The target is bacterial holo-[acyl-carrier-protein] synthase.

Target sequence: MIHGIGTDIVQIERVQRSLDRHGARFAARILAASERDGFAASRDPARFLAKRFAAKEAFGKALGTGVAIPATLHAVAVDHDERGKPLYCYGTALAGFLAERGLSAHLSLTDEVDYVVAFALIEKR

Starting minibinder sequence: MNIKIKGYTDEEAAPIVEEVAERVDFAVENGADKLDILNILFEYPEVDQDAMNQFEKYLHEKHGFR

The predicted pose of the binder on its target:
């Protein structure tokens, strides 16, 4: 059963301007701890952040809470499988919240030169 | 408003919380998206991650902001 869907579009230049203005503290607000090494290694930091931000916004919309406790920017992370397919990972509290409710999430990400689109689908077992 | 700032008493935090709340309320009422709100919050070094979470909850509860 579909619990919810969410989509978000992020203009990469807006993220670049925020990163230029606020520096590493801005990136630290968006990134979960598990994502920080990938960001540091990224050849395009603004695009990396835009993908993470869009994915987390889409998740919050699909959950129905928005990006707020328990689904904060730090509680939701994006990882990749061995083929490079993006997937969601969670901090302990959020993982427990989802498990309690039988919820599982799916992520699709795409980008162009100027923007990123994220799509989240949350199903209930 | 029950927003707490780490290292501040409620009295010390009140003027900061009131100013930030006024600005984010106005922004949401005028069509701001989540990135706009985040940029406003980052103008205040007093507003740490926990305070930002509280402002986001406040906006959700007051405006339905997601």
């Amino acid at each position: 059963m579909i619990h919810g869907i969410g989509t978000d579009i992020v203009q990469i230049e807006r993220v670049q301007r925020s990163l230029d203005r606020h520096g590493a503290r801005f990136a630290a607000r968006i990134l979960a701890a598990s994502e920080r090494d990938g960001f540091a290694a990224s050849r395009d930091p603004a695009r990396f952040l835009a993908k993470r931000f869009a994915a987390k916004e889409a998740f919050g919309k699909a959950l129905g809470t928005g990006v707020a406790i328990p689904a904060t920017l730090h509680a939701v992370a994006v990882d990749h499988d061995e083929r490079g397919k993006p997937l969601y990972c969670y901090g302990t509290a959020l993982a427990g919240f989802l498990a309690e409710r039988g919820l599982s999430a799916h992520l699709s990400l795409t980008d162009e030169v100027d923007y990123v689109v994220a799509f989240a689908l949350i199903e209930k077992r | 408003m029950n927003i707490k700032i780490k290292g501040y008493t409620d009295e010390e935090a009140a003027p900061i919380v009131e100013e930030v709340a006024e600005r984010v309320d106005f922004a949401v009422e005028n069509g701001a998206d989540k990135l706009d709100i985040l940029n406003i919050l980052f103008e205040y070094p007093e507003v740490d991650q926990d305070a930002m979470n509280q402002f986001e909850k406040y906006l959700h509860e007051k405006h339905g902001f997601r």

All structures and binding outcomes here come from computational prediction, and none has been measured.

The first round makes the mutation E43W in the starting design, which is the reference until a variant outranks it. E43, on the binder's second helix, forms a salt bridge with target R21. Does predicted binding go up, go down or stay flat?

Down, by a large margin. The variant cannot be placed on the target with confidence. Losing the charge pair, adding a bulky ring, or both could be responsible.

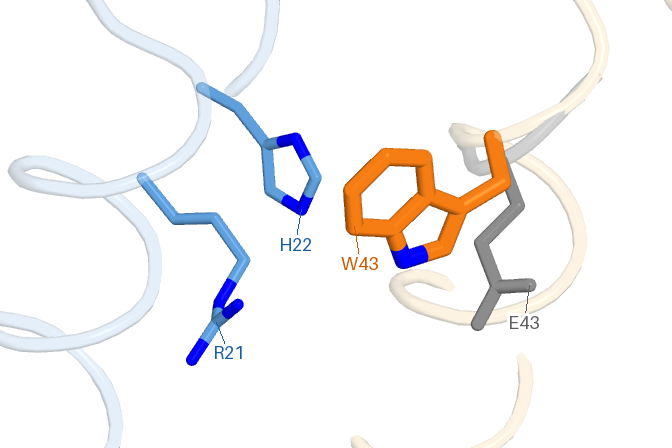
E43W beside target R21 and H22, with the old side chain in gray, the new one in orange and target residues in blue. The close-ups each come from a single predicted structure, whose polar contacts are dashed; the text goes by what most predictions agree on, which may be fewer bonds.

R66, in the binder's terminal loop, hydrogen-bonds to the backbone of target G64 and rests against target G66. Is R66Q predicted to bind better or worse than the reference?

Neither; it is about the same, so R66 stays. Glutamine makes the same contacts, which suggests that they do not need a positive charge.

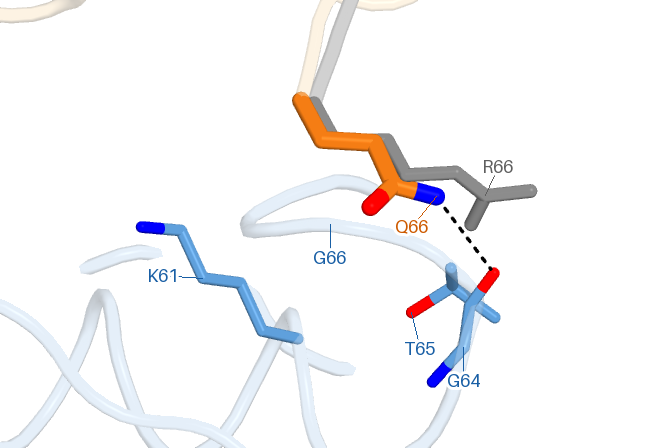
R66Q with target K61, G64, T65 and G66.

D33, in the loop before the binder's second helix, forms a salt bridge with target R14. Is a gain, a loss or no change expected from D33W?

A large loss, with no reliable bound arrangement. Tryptophan cannot supply a negative charge for R14, and its size may add to the cost.

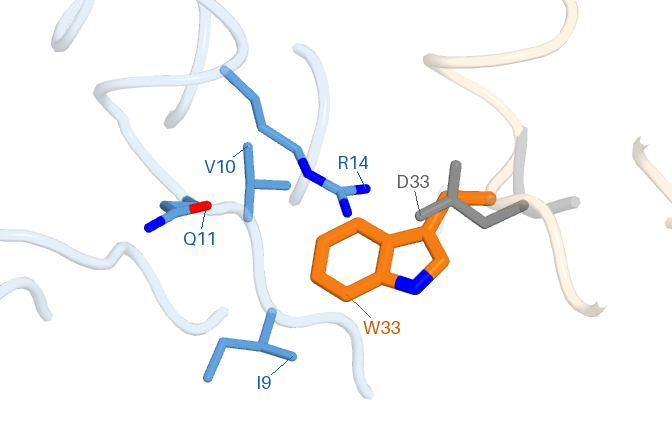
D33W with target I9, V10, Q11 and R14.

D33A replaces the same partner of target R14 with a small side chain. What does it do to predicted binding?

It weakens binding, and the binder's placement is again uncertain. Since alanine adds no bulk, the aspartate itself seems to matter.

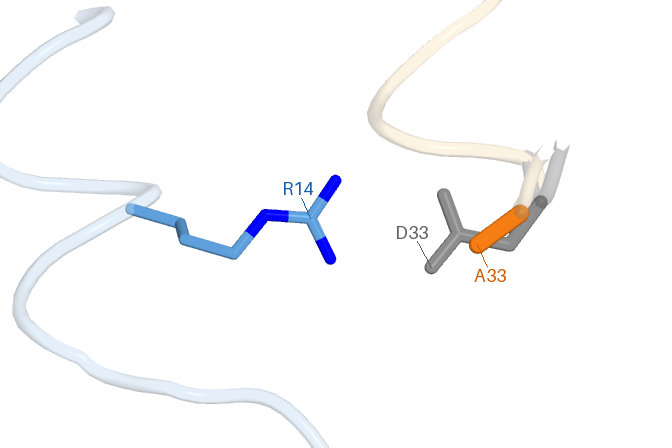
D33A with target R14.

V47, in the loop between the binder's second and third helices, only grazes target R25. Does V47D send modelled binding up or down, or leave it flat?

Far down, and no dependable complex emerges. So light a contact does not explain the result. Perhaps valine supports the binder's own fold in a way that a charged residue cannot.

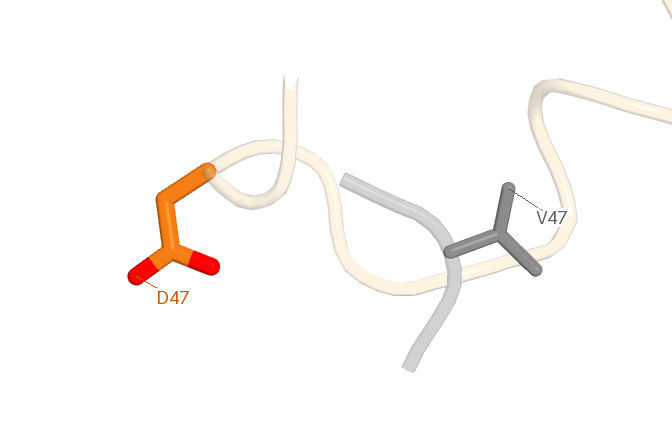
V47D laid onto the earlier design's pose, with no target residue near enough to draw.

K34, on the binder's second helix, lies against target E57 and forms a salt bridge with it. Should we expect K34A to bind better or worse than the reference?

Better, and this variant becomes the reference. A34 touches target F53 as well as E57. Elsewhere, binder H60 meets target T65, while binder R66 leaves target G64 and G66. A small nonpolar group may fit beside the F53 ring well enough to outweigh the lost charge pair.

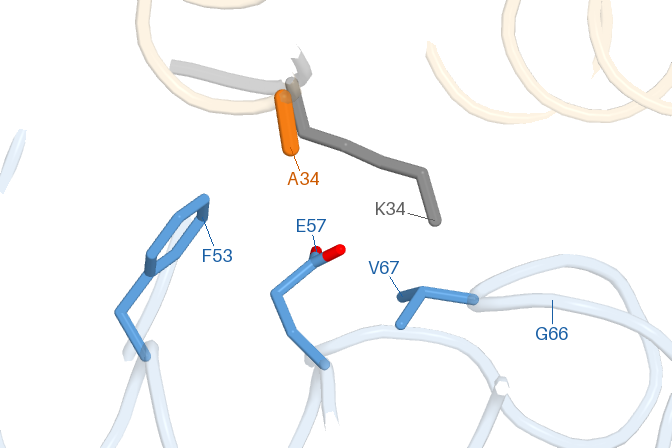
K34A with target F53, E57, G66 and V67.

Next along the helix, binder L35 nestles against target R14, F26 and F53. Does the prediction show a gain, a loss or no change for L35T?

A loss. T35 keeps only R14, and among other shifts, binder N39 loses its hydrogen bond to target H22. Threonine is probably too short and polar to cover the aromatic patch.

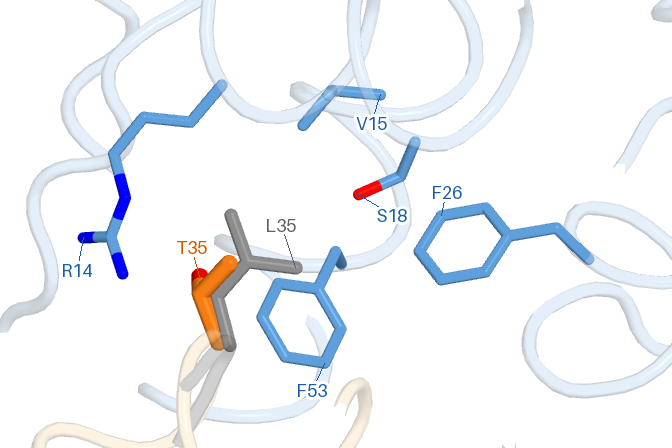
L35T with target R14, V15, S18, F26 and F53.

N53, on the binder's third helix, hydrogen-bonds to target R29. What does N53D do to computed binding?

Nothing notable, and the mutation is not kept. D53 forms a salt bridge with R29 and touches target I69 and T72. The cost of stripping water from a charged group may cancel the benefit of these contacts.

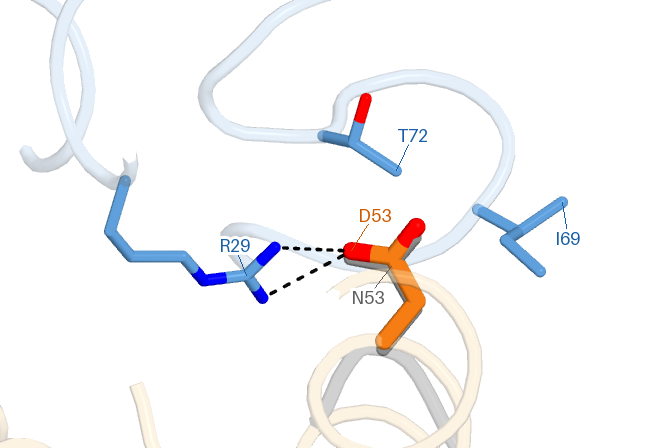
N53D with target R29, I69 and T72.

In the current reference, L38 on the second helix sits against target F26, R29 and I30. Is predicted binding up, down or flat with L38F?

Flat, so leucine stays. The ring keeps those partners and also reaches target F53 and L73. However, binder L35 loses target F26, and hydrogen bonds from binder N39 to target H22 and binder N53 to target R29 disappear. The extra packing seems to come at the expense of other contacts.

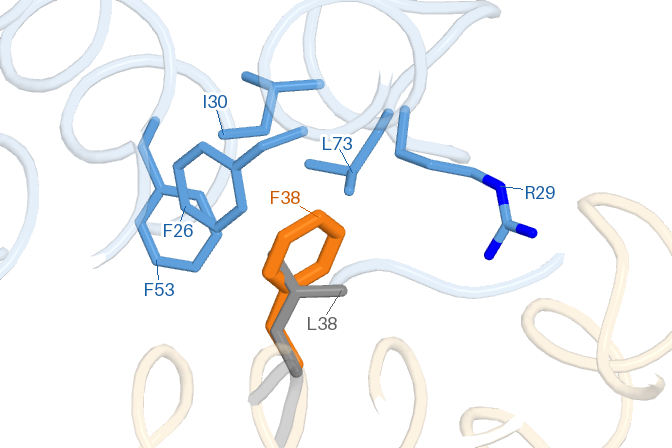
L38F with target F26, R29, I30, F53 and L73.

L38A shortens the same leucine, which meets target F26, R29 and I30. Does this variant bind better or worse than the reference in the model?

Worse; predicted binding drops. A38 has no consistent contact with the target, and the side chains of binder Q49, N53 and E56 lose their polar links to the R29 side chain. Leucine probably both fills this space and helps position the arginine.

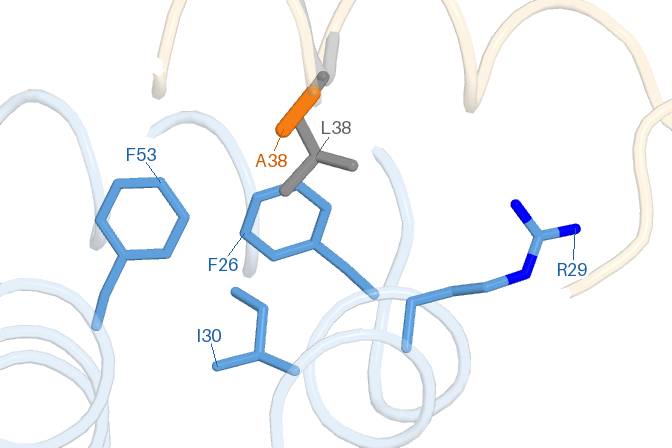
L38A with target F26, R29, I30 and F53.

D36, on the binder's second helix, also forms a salt bridge with target R14. Gain, loss or no change in predicted binding from D36Y?

No change, and the reference stands. Y36 only brushes R14, so this bridge appears dispensable, at least while binder D33 is present. Salt bridges to the same arginine need not be equally valuable.

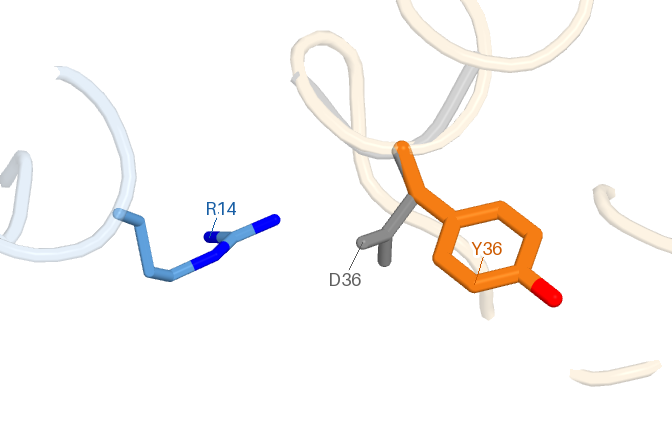
D36Y with target R14.

This round tries R66Q with K34A in place. In this reference, binder R66 forms a salt bridge with target E57. What does the mutation do to modelled binding?

It strengthens it greatly, making K34A/R66Q the reference. Q66 hydrogen-bonds to the backbone of target G64 and lies against target K61 and G66. Plausibly, removing binder K34 frees E57 to draw the arginine away from the target loop, and the uncharged glutamine returns there. In the starting design arginine already holds that loop, leaving glutamine nothing to restore.

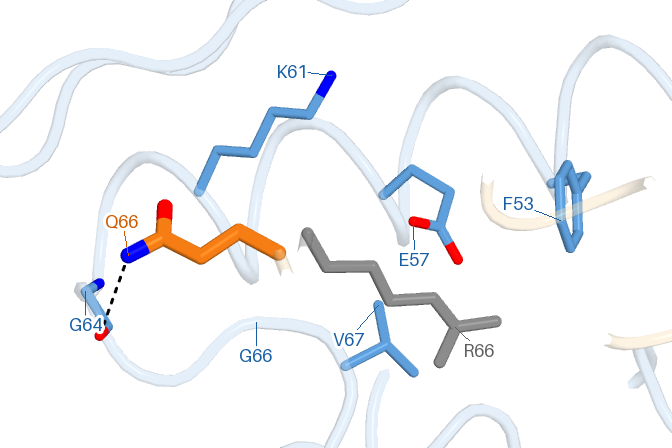
R66Q with target F53, E57, K61, G64, G66 and V67.

Binder N53 still hydrogen-bonds to target R29. On the K34A/R66Q background, does N53D move predicted binding up or down, or leave it flat?

Flat again, and asparagine stays. D53 pairs with the charge of R29 and touches target T72. Either short side chain seems able to serve the arginine.

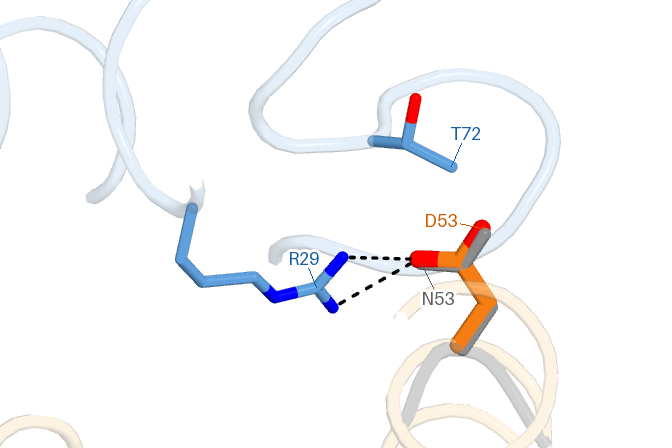
N53D with target R29 and T72.

L35I swaps the binder leucine that contacts target R14, F26 and F53 for its isomer. Is the variant expected to bind better or worse than the reference?

Far worse. I35 retains R14 and F53 but loses F26. Binder A34 also parts from target E57, and binder L38 trades target I30 for F53. Isoleucine and threonine both branch next to the backbone and both miss F26, suggesting that leucine's shape matters as well as its hydrophobicity.

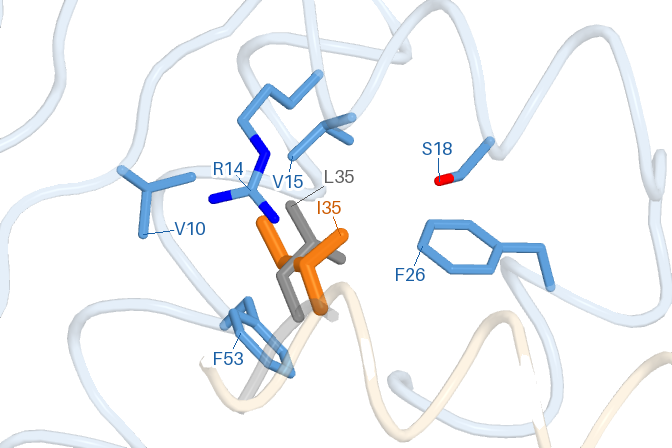
L35I with target V10, R14, V15, S18, F26 and F53.

N53E puts a longer, acidic side chain where the binder's asparagine hydrogen-bonds to target R29. Is the computed result a gain, a loss or no change?

A loss. E53 touches target T72 but does not bond to R29, and binder E56 loses its own salt bridge to that arginine. Because aspartate is tolerated here, length is a likelier cause than charge.

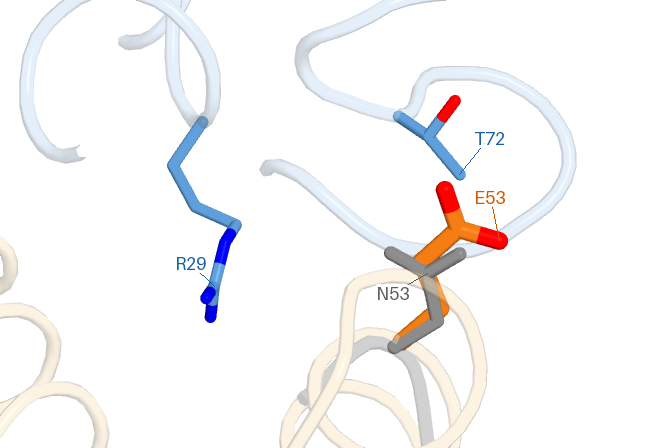
N53E with target R29 and T72.

D33E lengthens the binder loop residue that pairs with target R14, keeping its charge. What happens to predicted binding?

It weakens. E33 still forms the salt bridge, so the contacts do not account for the drop. Aspartate often caps the start of a helix, and such a role could explain why glutamate, alanine and tryptophan all fall short here.

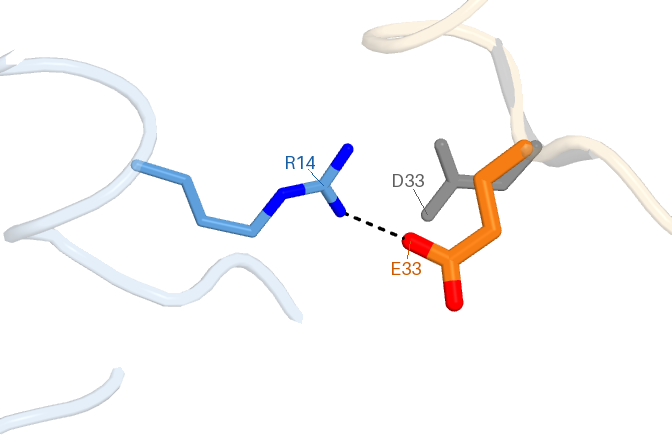
D33E with target R14.

M52, on the binder's third helix, leans on target R29. With M52D, is modelled binding up, down or flat?

Down. D52 stays against R29 and adds a salt bridge, but binder N53 loses its hydrogen bond to that arginine. Binder L35 and N39 also let go of target F26 and H22, respectively. Another acid may disturb an arrangement in which R29 is already well paired.

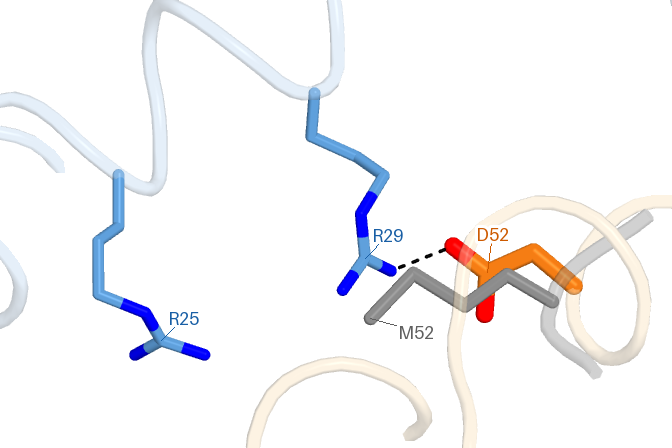
M52D with target R25 and R29.

Q49, also on the binder's third helix, hydrogen-bonds to target R29 and lies against it and target H74. Is Q49F predicted to bind better or worse than the reference?

Far better, and the mutation is carried forward. F49 gives up the hydrogen bond but spreads across target R25, A28, R29 and H74. Binder N53 and E56 gain contacts with target T72 and A68, respectively. A broad ring probably suits the surface formed by the alanine, the histidine and the arginines' hydrocarbon stems.

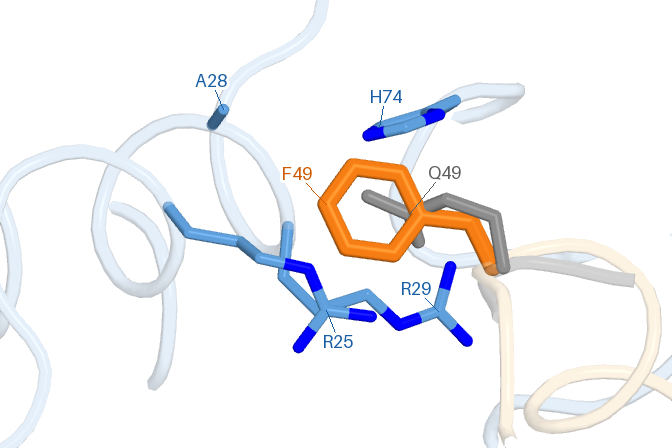
Q49F with target R25, A28, R29 and H74.

With K34A/Q49F/R66Q as the reference, binder L38 touches target F26 and I30. Does L38F bring a predicted gain, a loss or no change?

A large loss. F38 reaches target F26, R29, I30, F53 and L73, just as in its earlier, neutral round, while binder E56 loses target A68. These contacts hardly explain the size of the drop. With binder F49 also beside R29, there may be less room to absorb another ring, though R66Q differs between the backgrounds too.

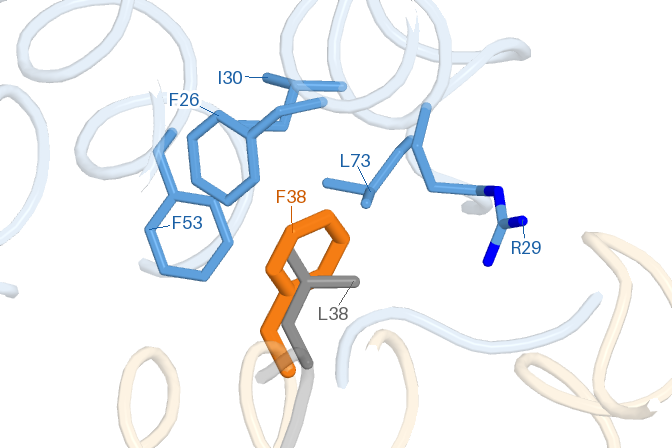
L38F with target F26, R29, I30, F53 and L73.

The best design overall is K34A/Q49F/R66Q, which has a confidently modelled interface and is predicted to bind far better than the start.

Its sequence: MNIKIKGYTDEEAAPIVEEVAERVDFAVENGADALDILNILFEYPEVDFDAMNQFEKYLHEKHGFQ

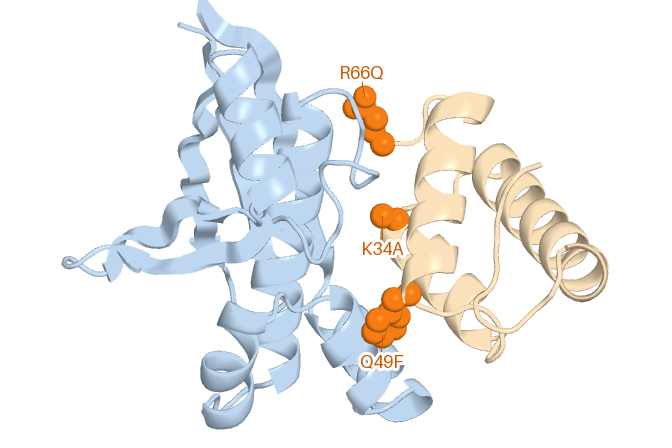
The final complex, with the target in pale blue, the binder in pale orange and the side chains changed by K34A/Q49F/R66Q as orange spheres.

Against this target, the predictions favor a second helix that presents closely fitting nonpolar side chains to target F26, I30 and F53: alanine at binder position 34 and leucine at 35 and 38. Binder N39 and F42 extend this face toward target H22, though neither is varied. Around it, the predictions favor keeping binder D33 opposite target R14, along with binder E43 and V47, whereas position 36 tolerates tyrosine.

On the third helix, the favored binder surrounds target R29 with an aromatic ring at 49, methionine at 52, asparagine or aspartate at 53, and the untested glutamate at 56. Once position 34 is alanine, a neutral glutamine at 66 is preferred for the backbone of target G64.

The predictions argue against threonine or isoleucine at 35, shrinking or enlarging 38, replacing the aspartate at 33, tryptophan at 43, aspartate at 47 or 52, and glutamate at 53. Although the site is rich in arginine, they reward a close fit more than added negative charge.